# Nanobody variants against the mRNA interferase RelE/StbE

The target is the mRNA interferase RelE/StbE from Halanaerobiales.

Target sequence, possibly one domain of the protein: MKLKFHPEVKNDIDNLDGSVKPRLKSTLNKIKRSPELGKPLGNKSGIDLSGCLKIYFYRKKYRVVYQIMNEEEVMVWSVGKREDQVVYISAYKRILEKGR

Starting nanobody, numbered sequentially from its first residue: EVQLVESGGGLVQPGGSLRLSCAASGFRVLYRRIAWFRQAPGKEREFVAESRLKYSPTYGASVVGRFTMSRDDSKNTVYLQMNSLRAEDTAVYYCAAGDNSPFSKDYEYWGQGTLVTVSS

All the structures and binding outcomes on this page were computed; none was measured.

## 1. F27L and R52I

The first variant carried F27L in CDR1 and R52I in CDR2. Its predicted affinity was lower than that of the parent sequence, which stayed unchanged. In the parent, both residues sat at the margin of the interface: F27 made slight contact with the target's E71, and R52 did the same with the target's S50 and G51. The variant's own placement was not modelled reliably, so its new contacts cannot be read. One inference is that isoleucine, having no charge or polar group, suited the polar surroundings of S50 less well than arginine.

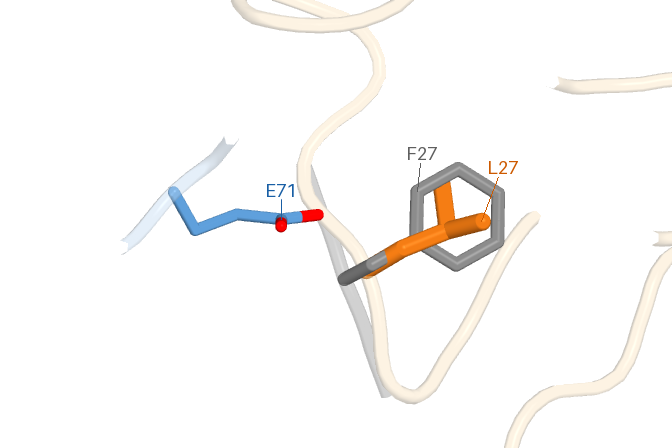
Close-up of F27L beside the target's E71, with the old side chain in gray, the new one in orange and the target in blue. Dashes in these pictures mark polar contacts in a single prediction; the discussion ignores those that don't recur across predictions.

## 2. D99L and P102H

Two CDR3 mutations, D99L and P102H, were combined in this variant. It underperformed the parent sequence in silico, and neither mutation was kept. D99 had formed an H-bond with the target's N70, while P102 had rested against the target's Q67, M69 and I95. No dependable pose was obtained for the variant, so the fate of these contacts is unknown. Leucine cannot form a side-chain H-bond, which may have left N70 without its partner. How much P102H contributed cannot be separated out.

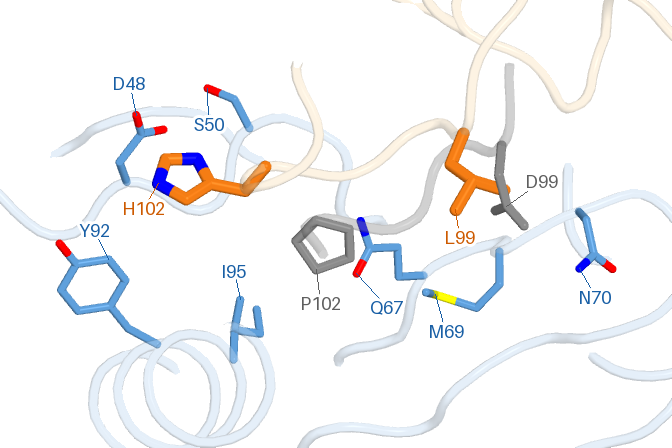
Close-up of D99L and P102H, with the target's Q67, M69, N70 and I95 among the residues drawn.

## 3. K54A and S101E

Here K54A in CDR2 was paired with S101E in CDR3. The pair was predicted to improve binding, and both mutations were carried into the parent sequence. The side chain of K54 had formed H-bonds to the backbone of the target's E36 and G38 and had touched P40; A54 kept only the P40 contact. At the other site, S101 had lightly met the target's Q67 and M69, and E101 made a fuller contact with M69. Nearby, Y55 gained an H-bond to the backbone of S50 but lost those to L41 and C52, along with its contact with P40, and P102 reached W77. More contacts were lost than gained, so the contacts do not explain the improvement.

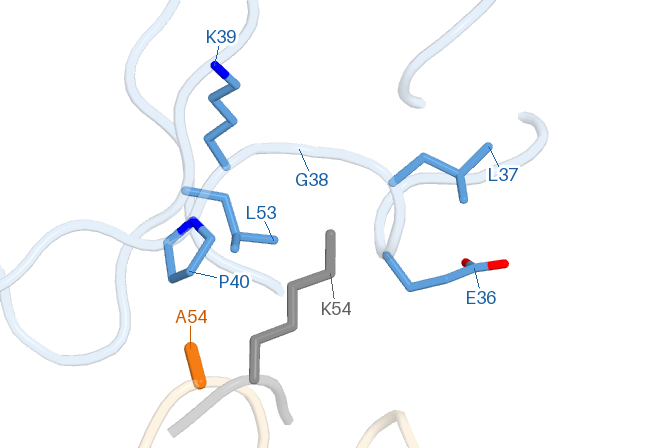
Close-up of K54A, with the target's E36, G38 and P40 among the residues drawn.

## 4. D99S and F103G

This variant shortened two CDR3 side chains through D99S and F103G. It outperformed the parent sequence in silico, and both mutations were carried forward. Position 99 changed little in its contacts: aspartate and serine alike only grazed the target's M69 and N70. F103 had lain against the target's I95, L96 and G99, whereas G103 kept just a light touch on G99. Elsewhere, R32 gained contact with N70 and P102 with M69, while Y31 lost its nonpolar contact with E36. Less bulk in CDR3 may have let the neighboring residues settle closer, though the two mutations were not tested apart.

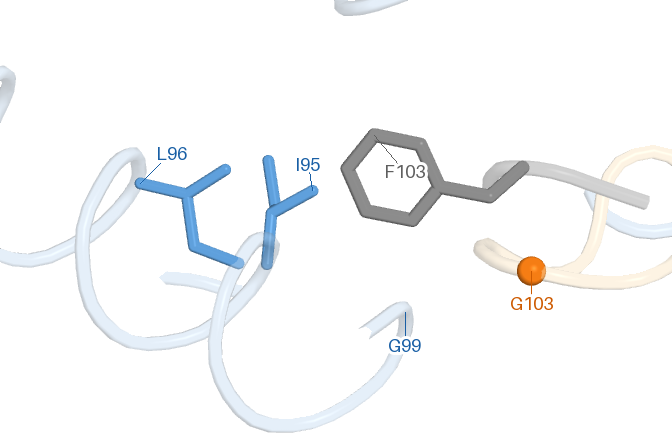
Close-up of F103G with the target's I95, L96 and G99.

## 5. R32P and L53R

R32P in CDR1 and L53R in CDR2 were introduced together. The combination was computed to be strongly unfavorable, so the parent sequence stood. R32 had formed a salt bridge with the target's E71 and touched N70, and L53 had rested against the target's E36. The model gave no trustworthy placement for the new side chains. Proline is uncharged and cannot replace a salt bridge, a likely part of the large predicted loss. L53R put a positive charge near the acidic E36, but its separate effect is unknown.

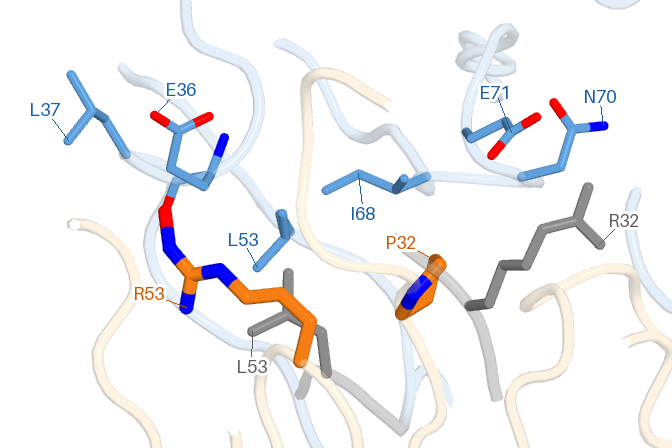
Close-up of R32P and L53R, with the target's E36, N70 and E71 among the residues drawn.

## 6. L30H and N100V

The next variant joined L30H in CDR1 to N100V in CDR3. It was expected to reduce affinity greatly, and neither mutation was retained. L30 had touched the target's E36. N100 had been more deeply engaged: its side chain formed an H-bond to the backbone of the target's I68, its own backbone paired with that of M69, and it also lay against M69. The variant's pose was too uncertain to show what replaced these contacts. Valine has no polar side-chain group, so the H-bond to I68 could not have been kept, which may account for some of the drop.

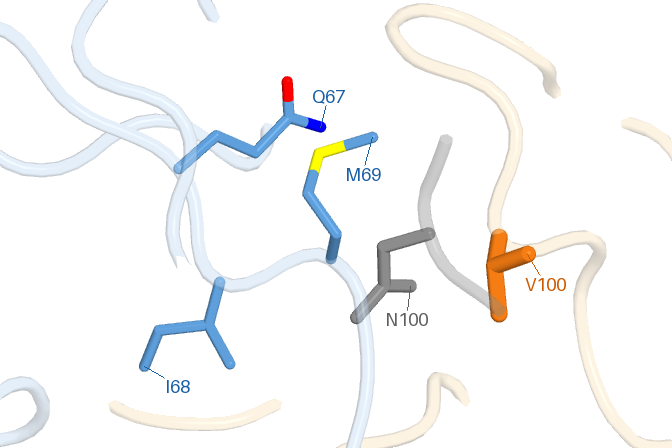
Close-up of N100V with the target's Q67, I68 and M69.

## 7. L30I and E101Q

Both mutations in this variant, L30I in CDR1 and E101Q in CDR3, were conservative in size. Even so, predicted affinity was far lower, and the parent sequence was left as it was. L30 had contacted the target's E36 and E101 the target's M69. Isoleucine is as greasy as leucine, and glutamine is close to glutamate in size but lacks its charge. With no reliable pose for the variant, and only modest contacts at stake in the parent, the size of the predicted loss remains unexplained.

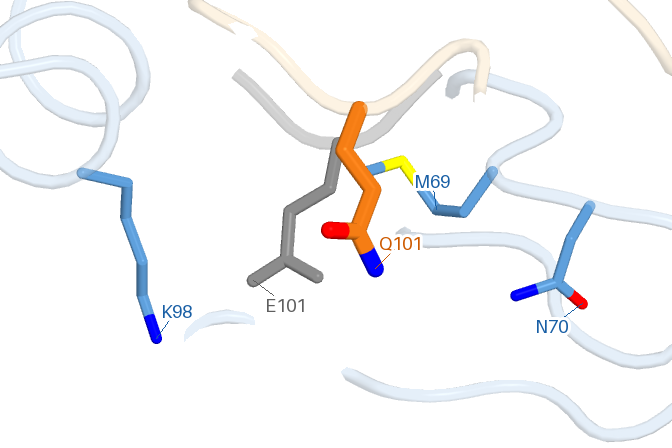
Close-up of E101Q with the target's M69, N70 and K98.

## 8. R28G and N100G

R28G in CDR1 was tested alongside N100G in CDR3. The variant fell far below the parent sequence in silico and was not adopted. R28 had only brushed the target's E36, whereas N100 had held the strand at I68 and M69 through side-chain and backbone H-bonds. The new residues were not placed with any certainty. Glycine has no side chain with which to form the H-bond to the backbone of I68, so that loss probably mattered, although the share due to R28G is not known.

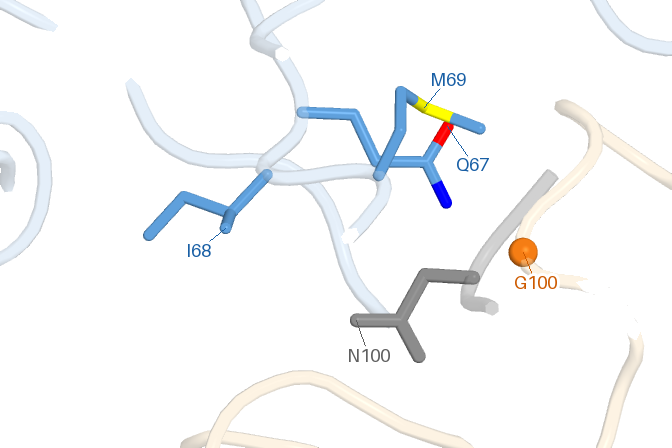
Close-up of N100G with the target's Q67, I68 and M69.

## 9. R32I and E101Y

This variant combined R32I in CDR1 with E101Y in CDR3. The pair was predicted to impair binding severely, and the parent sequence did not change. R32 had contributed a salt bridge with the target's E71 and contact with N70; E101 had rested against the target's M69. The model did not settle on a pose for the variant. Isoleucine carries no charge, so it could not have preserved the salt bridge, a plausible reason for the result. This pair alone cannot show whether E101Y helped or hurt.

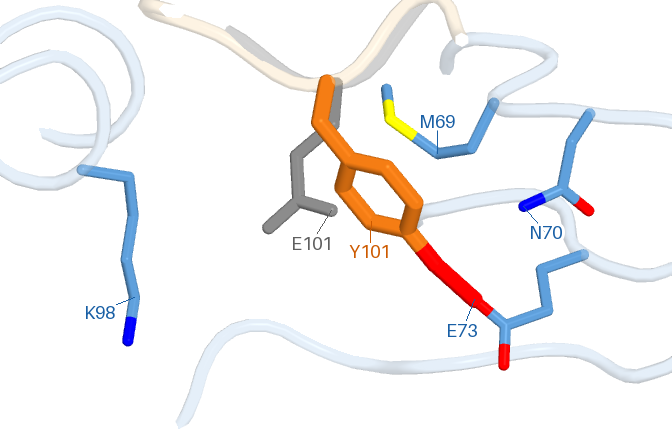
Close-up of E101Y with the target's M69, N70, E73 and K98.

## 10. Y55M and E101Y

E101Y appeared again, this time with Y55M in CDR2 and with R32 intact. The variant was expected to enhance affinity, and both mutations entered the parent sequence. The Y55 side chain had formed an H-bond to the backbone of the target's S50 and touched S50 and G51; M55 kept the touch but lost the H-bond. Y101 retained the contact with the target's M69 and added an H-bond to E73. That new polar link may have outweighed the one lost at position 55. The result also makes R32I the likelier source of the loss when it was paired with E101Y, though this remains an inference.

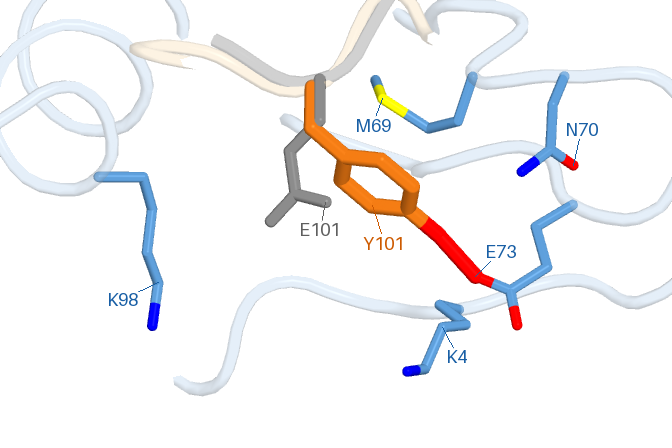
Close-up of E101Y, with the target's M69 and E73 among the residues drawn.

## 11. Y31D and A54Q

Y31D in CDR1 and A54Q in CDR2 were made together. The computed outcome was strongly unfavorable, and neither mutation was carried forward. Y31 had touched the target's P35, I68, N70 and E71 and formed an H-bond with E36. A54 had rested against the target's P40 and G51, with a backbone-to-backbone H-bond to G51. The variant could not be placed with confidence. Aspartate brings a negative charge close to E36 and E71, both acidic, so repulsion is a reasonable inference. Any effect of A54Q is hidden by the pairing.

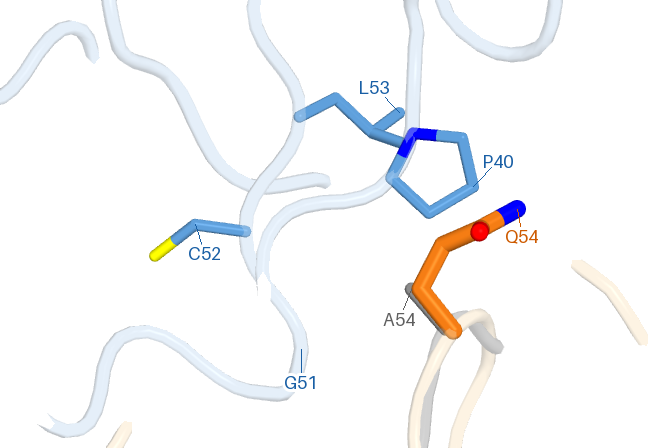
Close-up of A54Q, laid onto the earlier design's pose, with the target's P40, G51, C52 and L53.

## 12. M55A

M55A, in CDR2, was tested alone. Predicted affinity was higher, and A55 joined the parent sequence. M55 had touched the target's S50 and G51, while A55 touched only S50. In exchange, the side chain of neighboring R52 formed an H-bond to the backbone of S50. P102 in CDR3 lost its contact with the target's M69. The smaller alanine may have left room for R52 to reach the target. Because nothing else was mutated, the predicted gain belongs to this substitution.

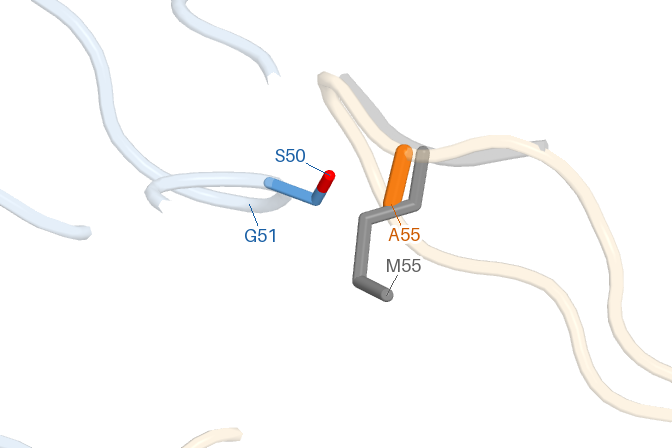
Close-up of M55A with the target's S50 and G51.

## 13. Y31W and N100K

Y31W in CDR1 accompanied N100K in CDR3. The variant underperformed the parent sequence by a wide margin in silico and was dropped. Y31 had contacted the target's M1, I68, N70 and E71 and formed an H-bond with E36, while N100 had made its H-bonds to the backbone of I68 and M69. No dependable new contacts could be read. Tryptophan is bulkier than tyrosine, and lysine is longer than asparagine and charged, so a poor fit at either position is possible. The pair does not reveal which mattered more.

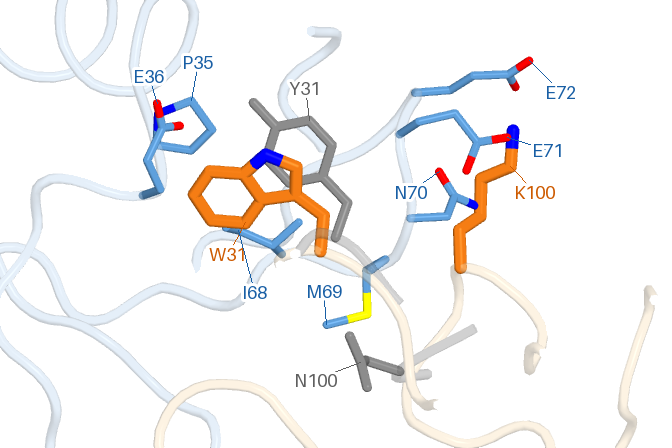
Close-up of Y31W and N100K, laid onto the earlier design's pose, with the target's E36, I68, M69 and E71 among the residues drawn.

## 14. L30F

L30F was a single mutation in CDR1. It was predicted to impair binding, so L30 stayed in place. Here the new contacts could be read: F30 kept the leucine's contact with the target's E36 and added one with I68. At the same time, neighboring Y31 lost its H-bond with E36. The larger aromatic ring may have disturbed Y31, with the gain at I68 too small to make up for it.

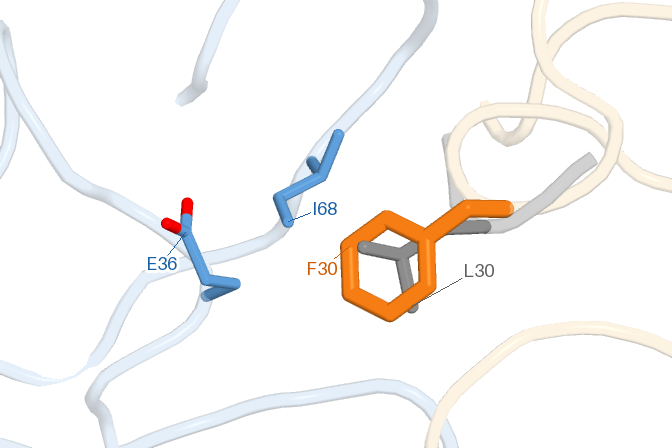
Close-up of L30F with the target's E36 and I68.

## 15. Y31F and R52P

The CDR1 mutation Y31F was combined with R52P in CDR2. Together they were computed to be highly unfavorable, and the parent sequence was unchanged. F31 preserved the contacts with the target's M1, I68, N70 and E71 but not the H-bond with E36, since phenylalanine lacks tyrosine's hydroxyl. R52 had formed a side-chain H-bond to the backbone of S50, and P52 held no lasting contact with the target. L53 did gain contact with I68, and the backbone of N100 formed an H-bond to Q67. These additions evidently did not offset the loss of two polar links, which is the simplest reading of the result.

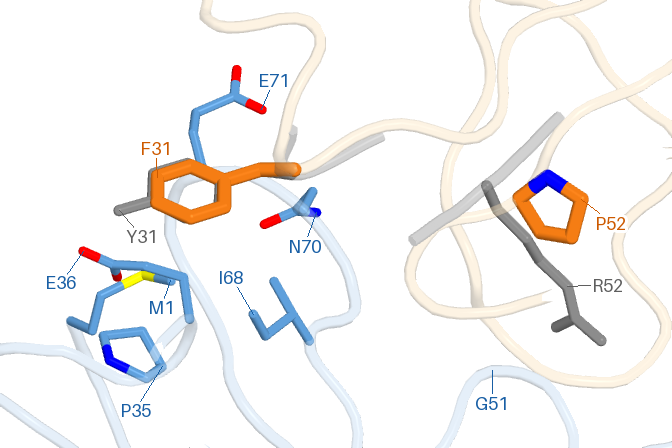
Close-up of Y31F and R52P, with the target's E36, G51, I68 and E71 among the residues drawn.

## 16. L53I and A54H

Two neighboring CDR2 mutations, L53I and A54H, made up this variant. Predicted affinity was essentially unchanged, and the parent sequence was kept. L53 had rested against the target's E36, but I53 made only a faint contact with G51. H54 still touched the target's P40 and kept the backbone H-bond with G51, though its other contact with G51 was gone. L30 also lost its contact with E36. The small net effect suggests that these nonpolar contacts with E36 counted for little, or that opposing effects canceled out.

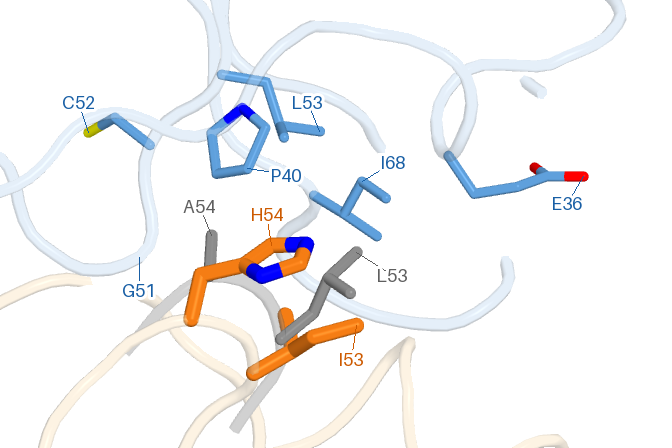
Close-up of L53I and A54H, with the target's E36, P40 and G51 among the residues drawn.

## 17. N100P and Y101F

Adjacent CDR3 residues were altered by N100P and Y101F. The variant was expected to reduce affinity sharply, and neither mutation was accepted. N100 had formed H-bonds to the backbone of the target's I68 and M69, and Y101 had combined contact with M69 and an H-bond to E73. The variant had no reliable pose. Proline lacks asparagine's polar side chain, and phenylalanine lacks the hydroxyl needed for a side-chain H-bond to E73, so both mutations removed polar options. Their separate costs are unknown.

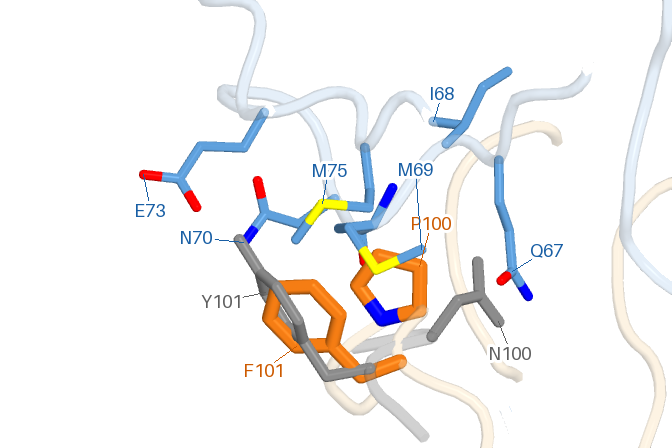
Close-up of N100P and Y101F, laid onto the earlier design's pose, with the target's I68, M69 and E73 among the residues drawn.

## 18. R32Y and S99Y

R32Y in CDR1 and S99Y in CDR3 each introduced a tyrosine. Predicted affinity was far lower, and the parent sequence remained as it was. R32 had paired a salt bridge to the target's E71 with contact at N70; Y32 still touched E71 but could not form the salt bridge. Y99 made a fuller contact with N70 than S99 had. Other contacts also appeared: an H-bond from the backbone of R28 to E71, one between Y101 and N70, and a touch between A54 and the target's L53. The lost charge pairing may have outweighed them all.

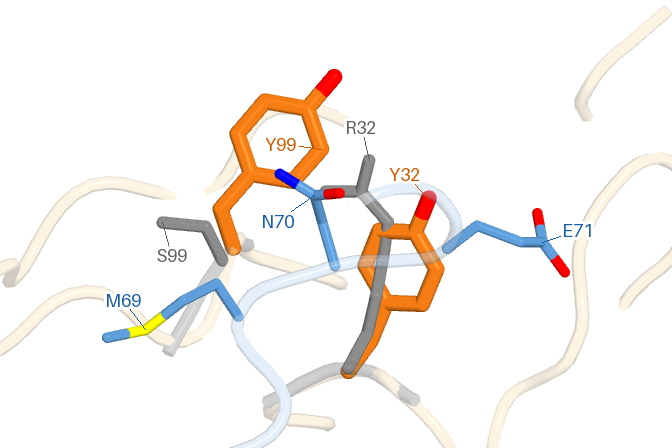
Close-up of R32Y and S99Y with the target's M69, N70 and E71.

## Final sequence

The best design overall was the parent sequence established by M55A. Relative to the starting nanobody it carries K54A, Y55A, D99S, S101Y and F103G, and its predicted affinity is far higher.

Final nanobody: EVQLVESGGGLVQPGGSLRLSCAASGFRVLYRRIAWFRQAPGKEREFVAESRLAASPTYGASVVGRFTMSRDDSKNTVYLQMNSLRAEDTAVYYCAAGSNYPGSKDYEYWGQGTLVTVSS

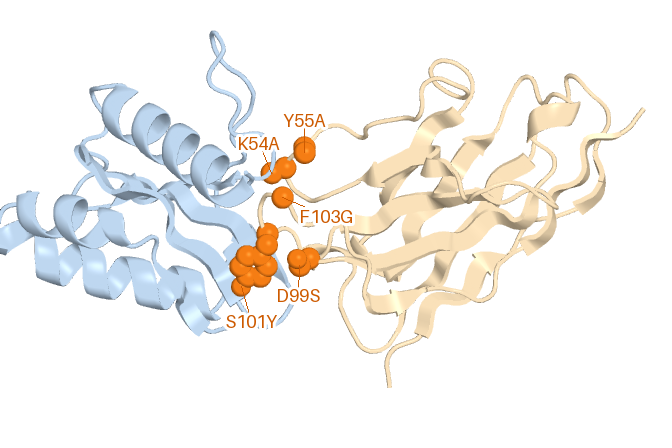
The whole final complex, with the target in pale blue, the binder in pale orange and the side chains that differ from the start as orange spheres.

## What this target wants from a binder

The predictions favor a polar, well-matched core built from CDR1 and CDR3. At position 32 they favor arginine, which pairs with the target's acidic E71; proline, isoleucine and tyrosine all came out far worse. At position 31 they favor tyrosine, which combines an aromatic surface with an H-bond to E36; aspartate, tryptophan and phenylalanine all did far worse. At position 100 they favor asparagine, which is linked to the backbone at I68 and M69; valine, glycine, lysine and proline were all strongly unfavorable. Each of these substitutions was tested with a second mutation, so the patterns are consistent but not isolated.

Tyrosine at position 101 looks useful for reaching both M69 and E73, although it improved the prediction only alongside Y55M. Leucine is preferred at position 30: phenylalanine alone was worse, and histidine and isoleucine were far worse in pairs.

Around the target's S50 and G51, small is better at position 55, where the step from methionine to alanine is the one gain pinned to a single mutation. Arginine at position 52 appears worth keeping beside it, since isoleucine and proline both belonged to weaker predicted pairs. Alanine at position 54, serine at 99 and glycine at 103 all arrived in favorable pairs, so their individual value is uncertain. Position 53 seems to tolerate isoleucine, while arginine there appeared only in a much poorer pair.

The predictions advise against removing the positive charge facing E71, placing a negative charge near E36 and E71, or replacing N100. They also caution against counting contacts: some variants gained contacts and were still predicted to bind less well, while others improved after losing them.